Mutating a minibinder against a clostridial 4Fe-4S binding protein

Target, the 4Fe-4S binding protein from Clostridia (possibly one domain of it): MAFLIDSDKCIGCGACAFVCLFDVPVPTDENKLKYIIDIKNCLGCGQCEDVCPNNAIFPAPGHKRIAKVFIDQDKCIGCSICARVCVTKAPQGKVREPFTIDQSKCIQCGLCAAKCKHEAIIVEYLD

Starting minibinder: SLYRIRRARRREIRRVKNYPKLSSGEKLLLIRLILAVFDMVERGFSRSITMTVARKKARRLASKSPDMGRMIDRMMRAVRRVQ

In silico complex, binder last:
Amino acid sequence: MAFLIDSDKCIGCGACAFVCLFDVPVPTDENKLKYIIDIKNCLGCGQCEDVCPNNAIFPAPGHKRIAKVFIDQDKCIGCSICARVCVTKAPQGKVREPFTIDQSKCIQCGLCAAKCKHEAIIVEYLD
Amino acid sequence: SLYRIRRARRREIRRVKNYPKLSSGEKLLLIRLILAVFDMVERGFSRSITMTVARKKARRLASKSPDMGRMIDRMMRAVRRVQ
């Protein structure tokens, strides 16, 4: 899953690199004239697209933005890691019981899924 | 002036770090935005472009976290004072 940067539209501001929770966007050279996304590490959350002032960022062909993040109640053991790492406090629950994600608070960044040791967090993408 | 820009950046980061009603994750997101916006100011990007970055992020976050929205508005005011 990945986003790409249109080099012709990129103005080198670096906002995408600063807001990415996974540090994926990097400058193409030391002068930071342009930025590029290494698709191998991109989870497809779209935080970079949300902040780009020149609309240079878009989903790669055949890829879609994260639409929903939720927890499989049968797999979740209630370790609370998702609640501790979430930037908007969307996961709710008690330790040793399955957690749920408050969809009104979730920003679909995918961080909790990346941190879940039990693969209990399901990421759905837009069509 | 670079001194004024860097002083304002340090003050805004300290303000976020000391705000008791934010989680560590919320603080991380705000600090990353502050760094992005102040780096753009230091590099001479226009006020229009700089505020576009801040406003797009503020709109995304304010509906989901009122405290985040208030902190971004505070940061934007600080940026306008030095830009």

All structures and effects described here were computed rather than measured, and remain unverified predictions.

Round 1. G25V and K64E changed binder residues in helices 2 and 3, neither in steady contact with the target. Swapped into the starting design, they severely impaired predicted binding. The variant could not be placed reliably, and the old contacts offered no explanation.

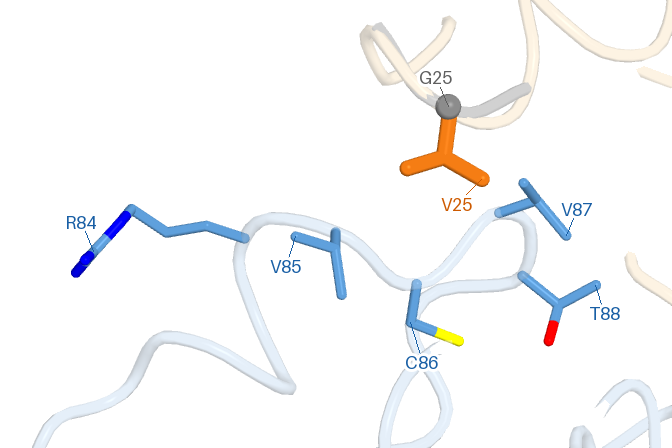
G25V overlaid on the earlier pose near target R84 to T88, with the old side chain gray, the new one orange and target residues blue. Only one of the repeated predictions is pictured each time, with dashes for its possible hydrogen bonds; the text follows the consensus of the predictions, so the two can differ.

Round 2. E26D shortened a non-contacting acid in binder helix 2, and F45Y added a hydroxyl to a loop ring resting on target C13. The pair seemed to diminish predicted affinity greatly. No dependable binding mode emerged; a hydroxyl may have been costly to bury there.

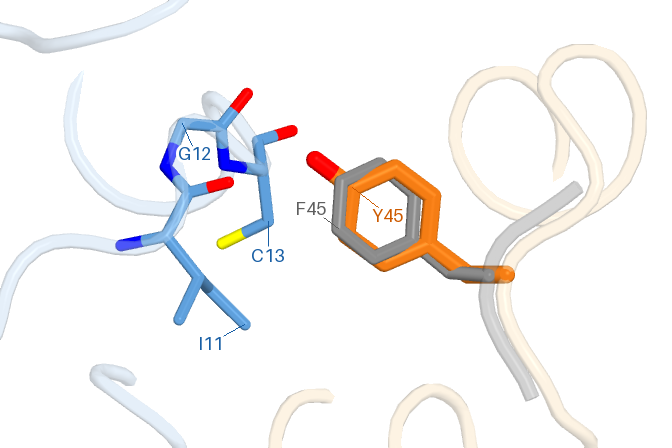
F45Y overlaid on the earlier pose, with target I11, G12 and C13.

Round 3. S23E charged a binder loop residue that lacked steady contacts, while F45L replaced the ring against target C13. The model returned much weaker binding and an uncertain placement. Both F45 replacements had fared badly, suggesting a preference for phenylalanine, although neither came alone.

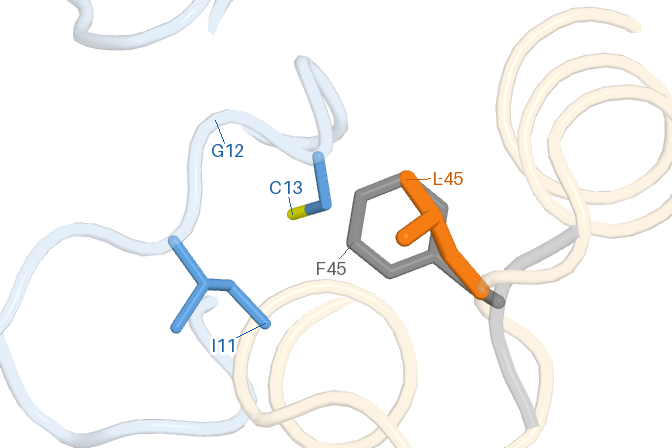
F45L overlaid on the earlier pose, with target I11, G12 and C13.

Round 4. D39W enlarged a binder helix 2 residue lying against target F18. R60N, in helix 3, removed a salt bridge to target D50 and a like charge near target R65. The variant was strongly affinity-reducing in the prediction, with no trustworthy complex. Crowding by tryptophan or the missing salt bridge could have been responsible.

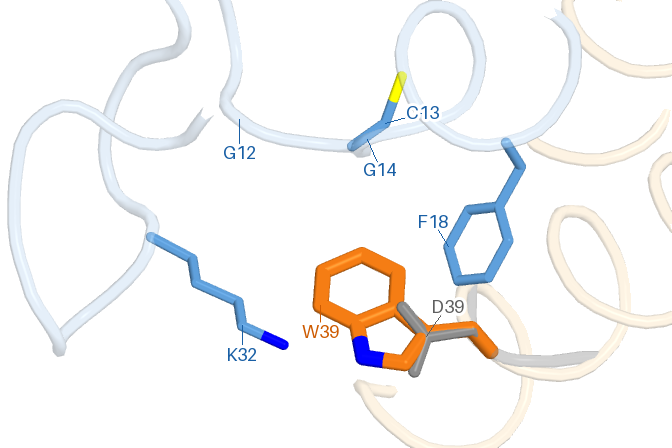
D39W overlaid on the earlier pose, with target G12, C13, G14, F18 and K32.

Round 5. L35F altered another binder contact with target F18, and K56M replaced a helix 3 lysine hydrogen-bonded to target N55 and the C52 backbone. Together they badly impaired modelled binding, leaving the orientation unresolved. Methionine has nearly lysine's reach but no amine to donate those bonds, a plausible cost.

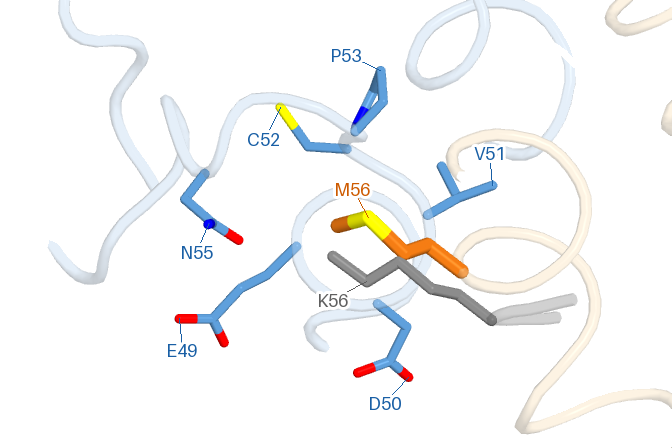
K56M overlaid on the earlier pose, with target E49 to P53 and N55.

Round 6. G25P and G69A replaced glycines in binder helices 2 and 4, neither a steady contact. Predicted affinity appeared to fall steeply, and no reliable complex formed. Valine and proline had both accompanied losses at position 25, so it may have needed glycine's small size or flexibility.

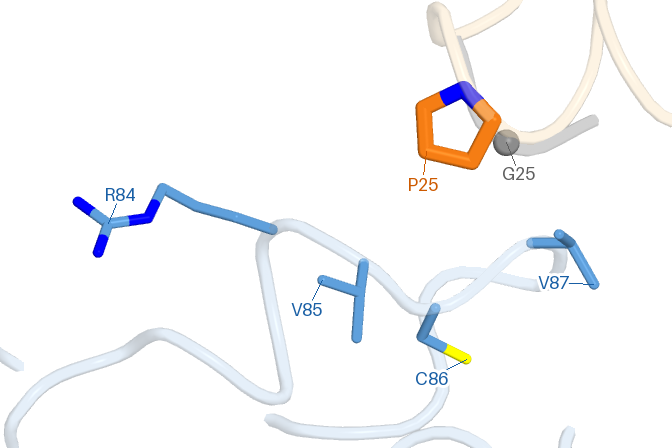
G25P beside target R84, V85, C86 and V87.

Round 7. R32M replaced a binder helix 2 arginine that lay against target F18 and L21, hydrogen-bonded to the F18 and C20 backbones, and formed a salt bridge with target D23. K64L changed a non-contacting lysine. The output indicated heavily impaired binding, without a credible placement. Methionine could not reproduce arginine's polar network, which probably mattered.

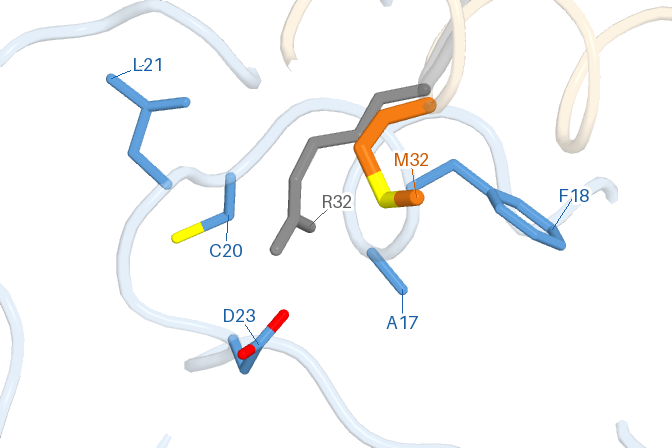
R32M overlaid on the earlier pose, with target A17, F18, C20, L21 and D23.

Round 8. D39V and K56L put hydrophobic side chains in place of the binder's aspartate against target F18 and its lysine bonded to target C52 and N55. In the modelled complex, the combination reduced affinity. The binder sat differently, with V39 grazing target V51 and L56 brushing target L21 and V87. Losing the lysine's bonds may have let it shift.

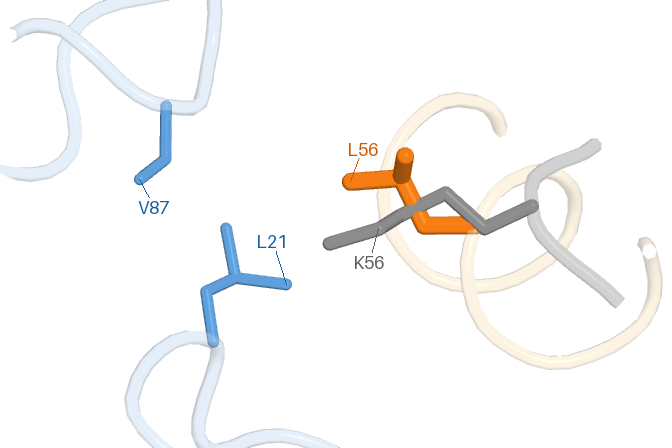
K56L with the old binder overlaid on the new pose, beside target L21 and V87.

Round 9. L29Y in binder helix 2 and R59K in helix 3 changed residues without steady target contacts. Introduced into the starting sequence, they boosted predicted binding, and this variant became the working design. Y29 nestled against target V19, L21 and V87, while K59 stayed unengaged. Binder K21 and E26 also reached target K89, and binder K56 met target V51. The larger ring likely covered a hydrophobic patch that leucine missed, though its contribution was not isolated.

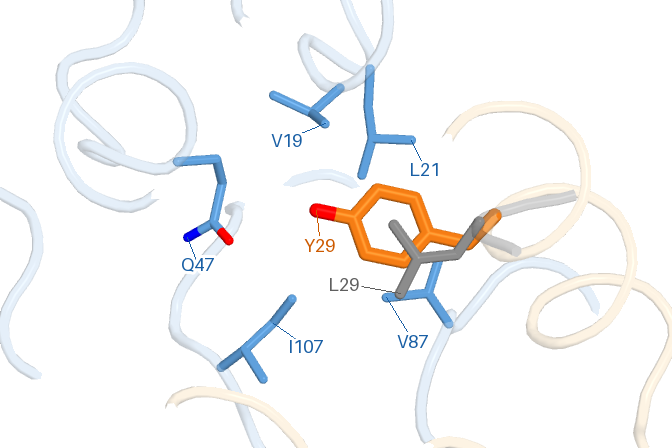
L29Y with target V19, L21, Q47, V87 and I107.

Round 10. Y29V shrank the binder ring on target V19, L21 and V87, and R32Y replaced the arginine bonded to target F18, C20 and D23. These mutations seemed to cut predicted affinity sharply. V29 only skimmed target T88 and I107, Y32 lay against target F18, V19 and L21 without the polar bonds, and contacts with target K89 vanished. The new ring apparently could not compensate.

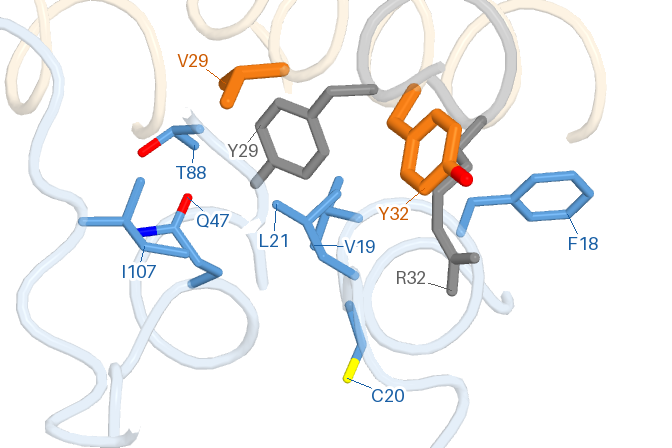
R32Y and Y29V with target F18 to L21, Q47, T88 and I107.

Round 11. L22S changed a binder loop residue that brushed target K89. K64M replaced a lysine that by now lay along target K105 and I107 and hydrogen-bonded to the C106 backbone. The model gave far poorer binding. S22 had no steady contact, and M64 kept the packing but lost the bond, while binder K57 met target V19. The missing amine may have contributed, although earlier K64 variants had suffered before that bond existed.

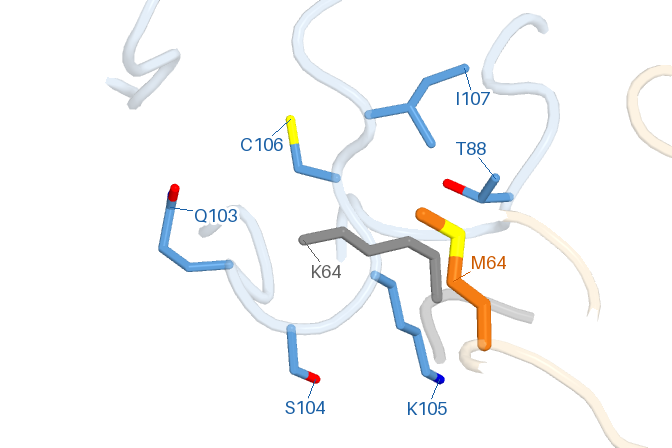
K64M with target T88 and Q103 to I107.

Round 12. Y29W enlarged the binder ring on target V19, L21 and V87, and S65E charged a non-contacting loop residue. The variant was computed to be strongly affinity-reducing. W29 retained only target V87, and E65 grazed target T88 and K89. New hydrogen bonds from binder S23 and G25 to the target backbone did not rescue it. Tyrosine probably fitted this patch better than either smaller or larger residues.

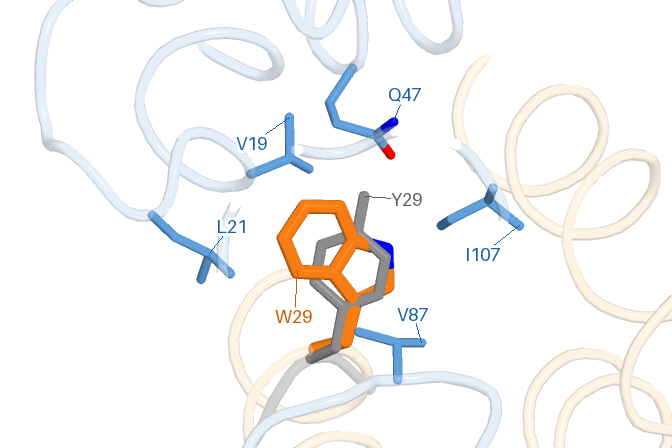
Y29W with target V19, L21, Q47, V87 and I107.

Round 13. R32Y again replaced the binder arginine bonded to target F18, C20 and D23, this time with L35E at a leucine against target F18. In the working design, they greatly impaired predicted binding. Y32 made only glancing contact with F18, while E35 stayed against it. Losing the arginine's network and placing an acid on an aromatic surface were both plausible penalties.

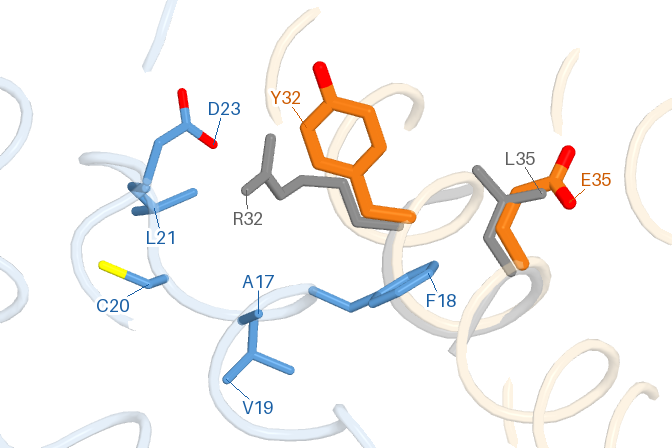
R32Y and L35E with target A17 to L21 and D23.

Round 14. S24K lengthened a binder helix 2 residue that brushed target R84. K56V replaced the lysine lying along target D50 and V51 and bonded to C52 and N55. Modelled affinity appeared to collapse, and the binder's position became uncertain. Every hydrophobic replacement of K56 had accompanied a loss, consistent with a need for its amine, though K24 might also have repelled target R84.

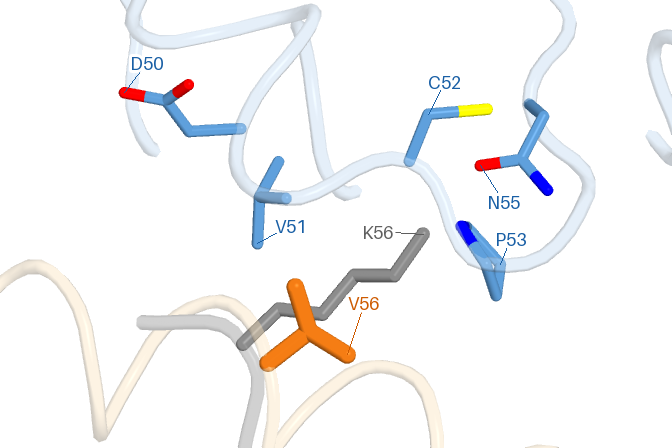
K56V overlaid on the earlier pose, with target D50 to P53 and N55.

Round 15. In binder helix 3, I49D replaced an isoleucine against target I11 and P53, and A58L enlarged a non-contacting alanine. The model predicted improved binding, so both mutations joined the working design. D49 kept only the I11 contact, and L58 made no steady one. Elsewhere, binder Y29 hydrogen-bonded to target Q47, R32 regained target L21, and F45 reached target G12. The mutated residues' own contacts did not explain the gain; the helices may have settled differently.

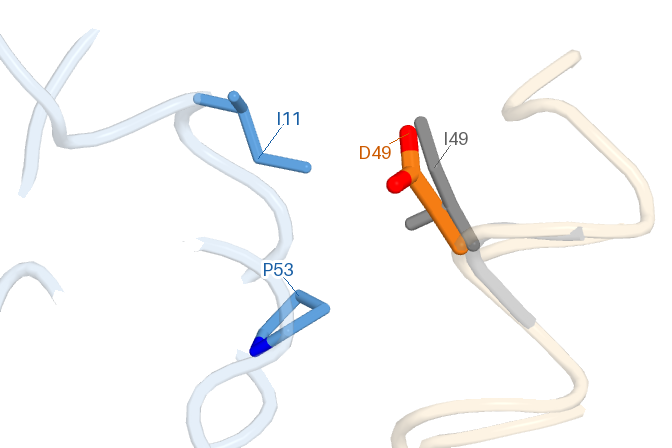
I49D with target I11 and P53.

Round 16. L33Y enlarged a non-contacting residue in binder helix 2, and T52I changed a helix 3 threonine against target P53. This pair was affinity-reducing in the prediction. Y33 grazed target V19, and I52 stayed on P53. Binder S24, E26 and K64 gained contacts, but Y29 lost target Q47 and I107, and R32 lost target L21. The added bulk may have disturbed those neighbors.

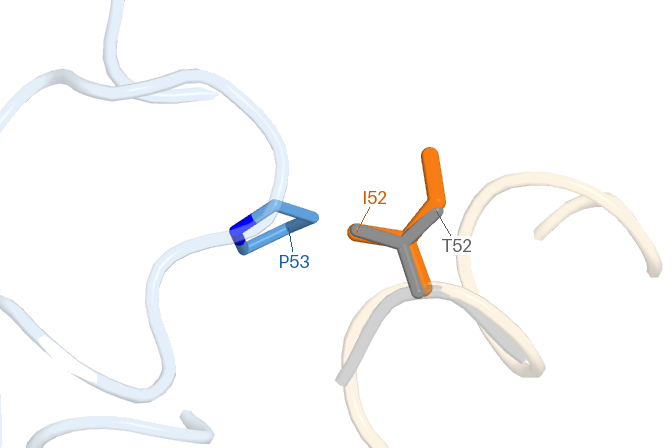
T52I with target P53.

Round 17. S23N changed a binder loop residue against target K89, and L33Y again enlarged the non-contacting leucine. Added to the working design, they markedly weakened predicted binding. N23 hydrogen-bonded to the target's A83 and C86 backbones, and Y33 lay against target V19 and V51. Binder K57 formed a salt bridge with target D50, while R60 no longer nestled against it. As in round 16, tyrosine at 33 may have displaced better interactions.

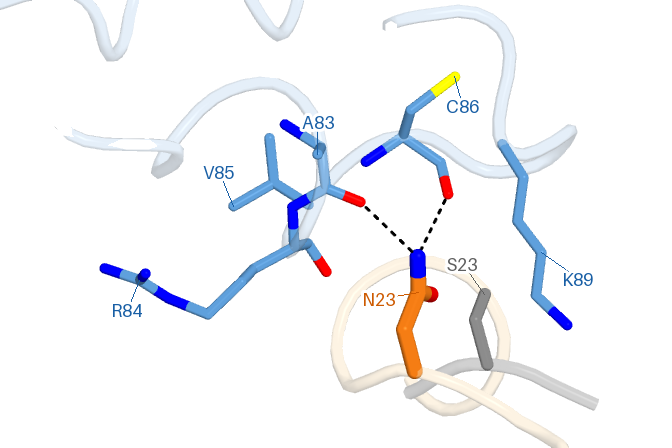
S23N with target A83 to C86 and K89.

The best design was that of round 15, carrying L29Y, I49D, A58L and R59K. It had a confidently modelled interface and far better predicted binding than the start.

Final minibinder: SLYRIRRARRREIRRVKNYPKLSSGEKLYLIRLILAVFDMVERGFSRSDTMTVARKKLKRLASKSPDMGRMIDRMMRAVRRVQ

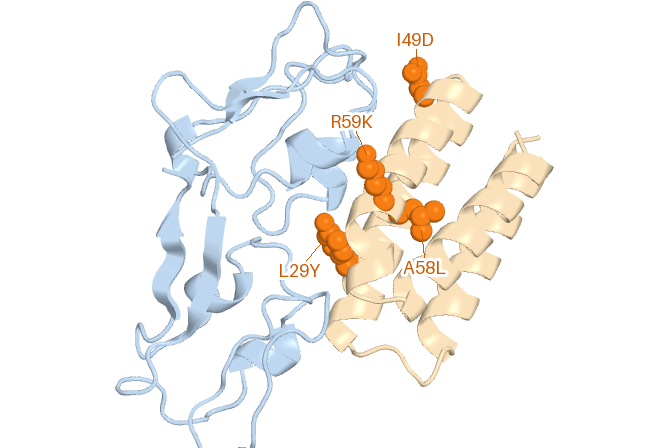
The final complex, with the target pale blue, the binder pale orange and side chains that differ from the start as orange spheres.

The predictions favored an interface carried by binder helices 2 and 3, though paired mutations left each individual preference an inference. Position 29 suited tyrosine, which covered target L21, V87 and I107 and hydrogen-bonded to Q47. Position 32 suited arginine, reaching target D23 and the F18 and C20 backbones. Long basic side chains were also favored at 56, for target C52 and N55, at 60, for target D50, and at 64, for the target's C106 backbone. Binder L35 against target F18 and F45 against target I11 to C13 supplied hydrophobic contact, while position 49 tolerated aspartate.

The predictions argued against trading those basic residues for hydrophobic ones, resizing Y29, replacing G25 or putting tyrosine at 33. They did not favor new contacts that came at the expense of established ones.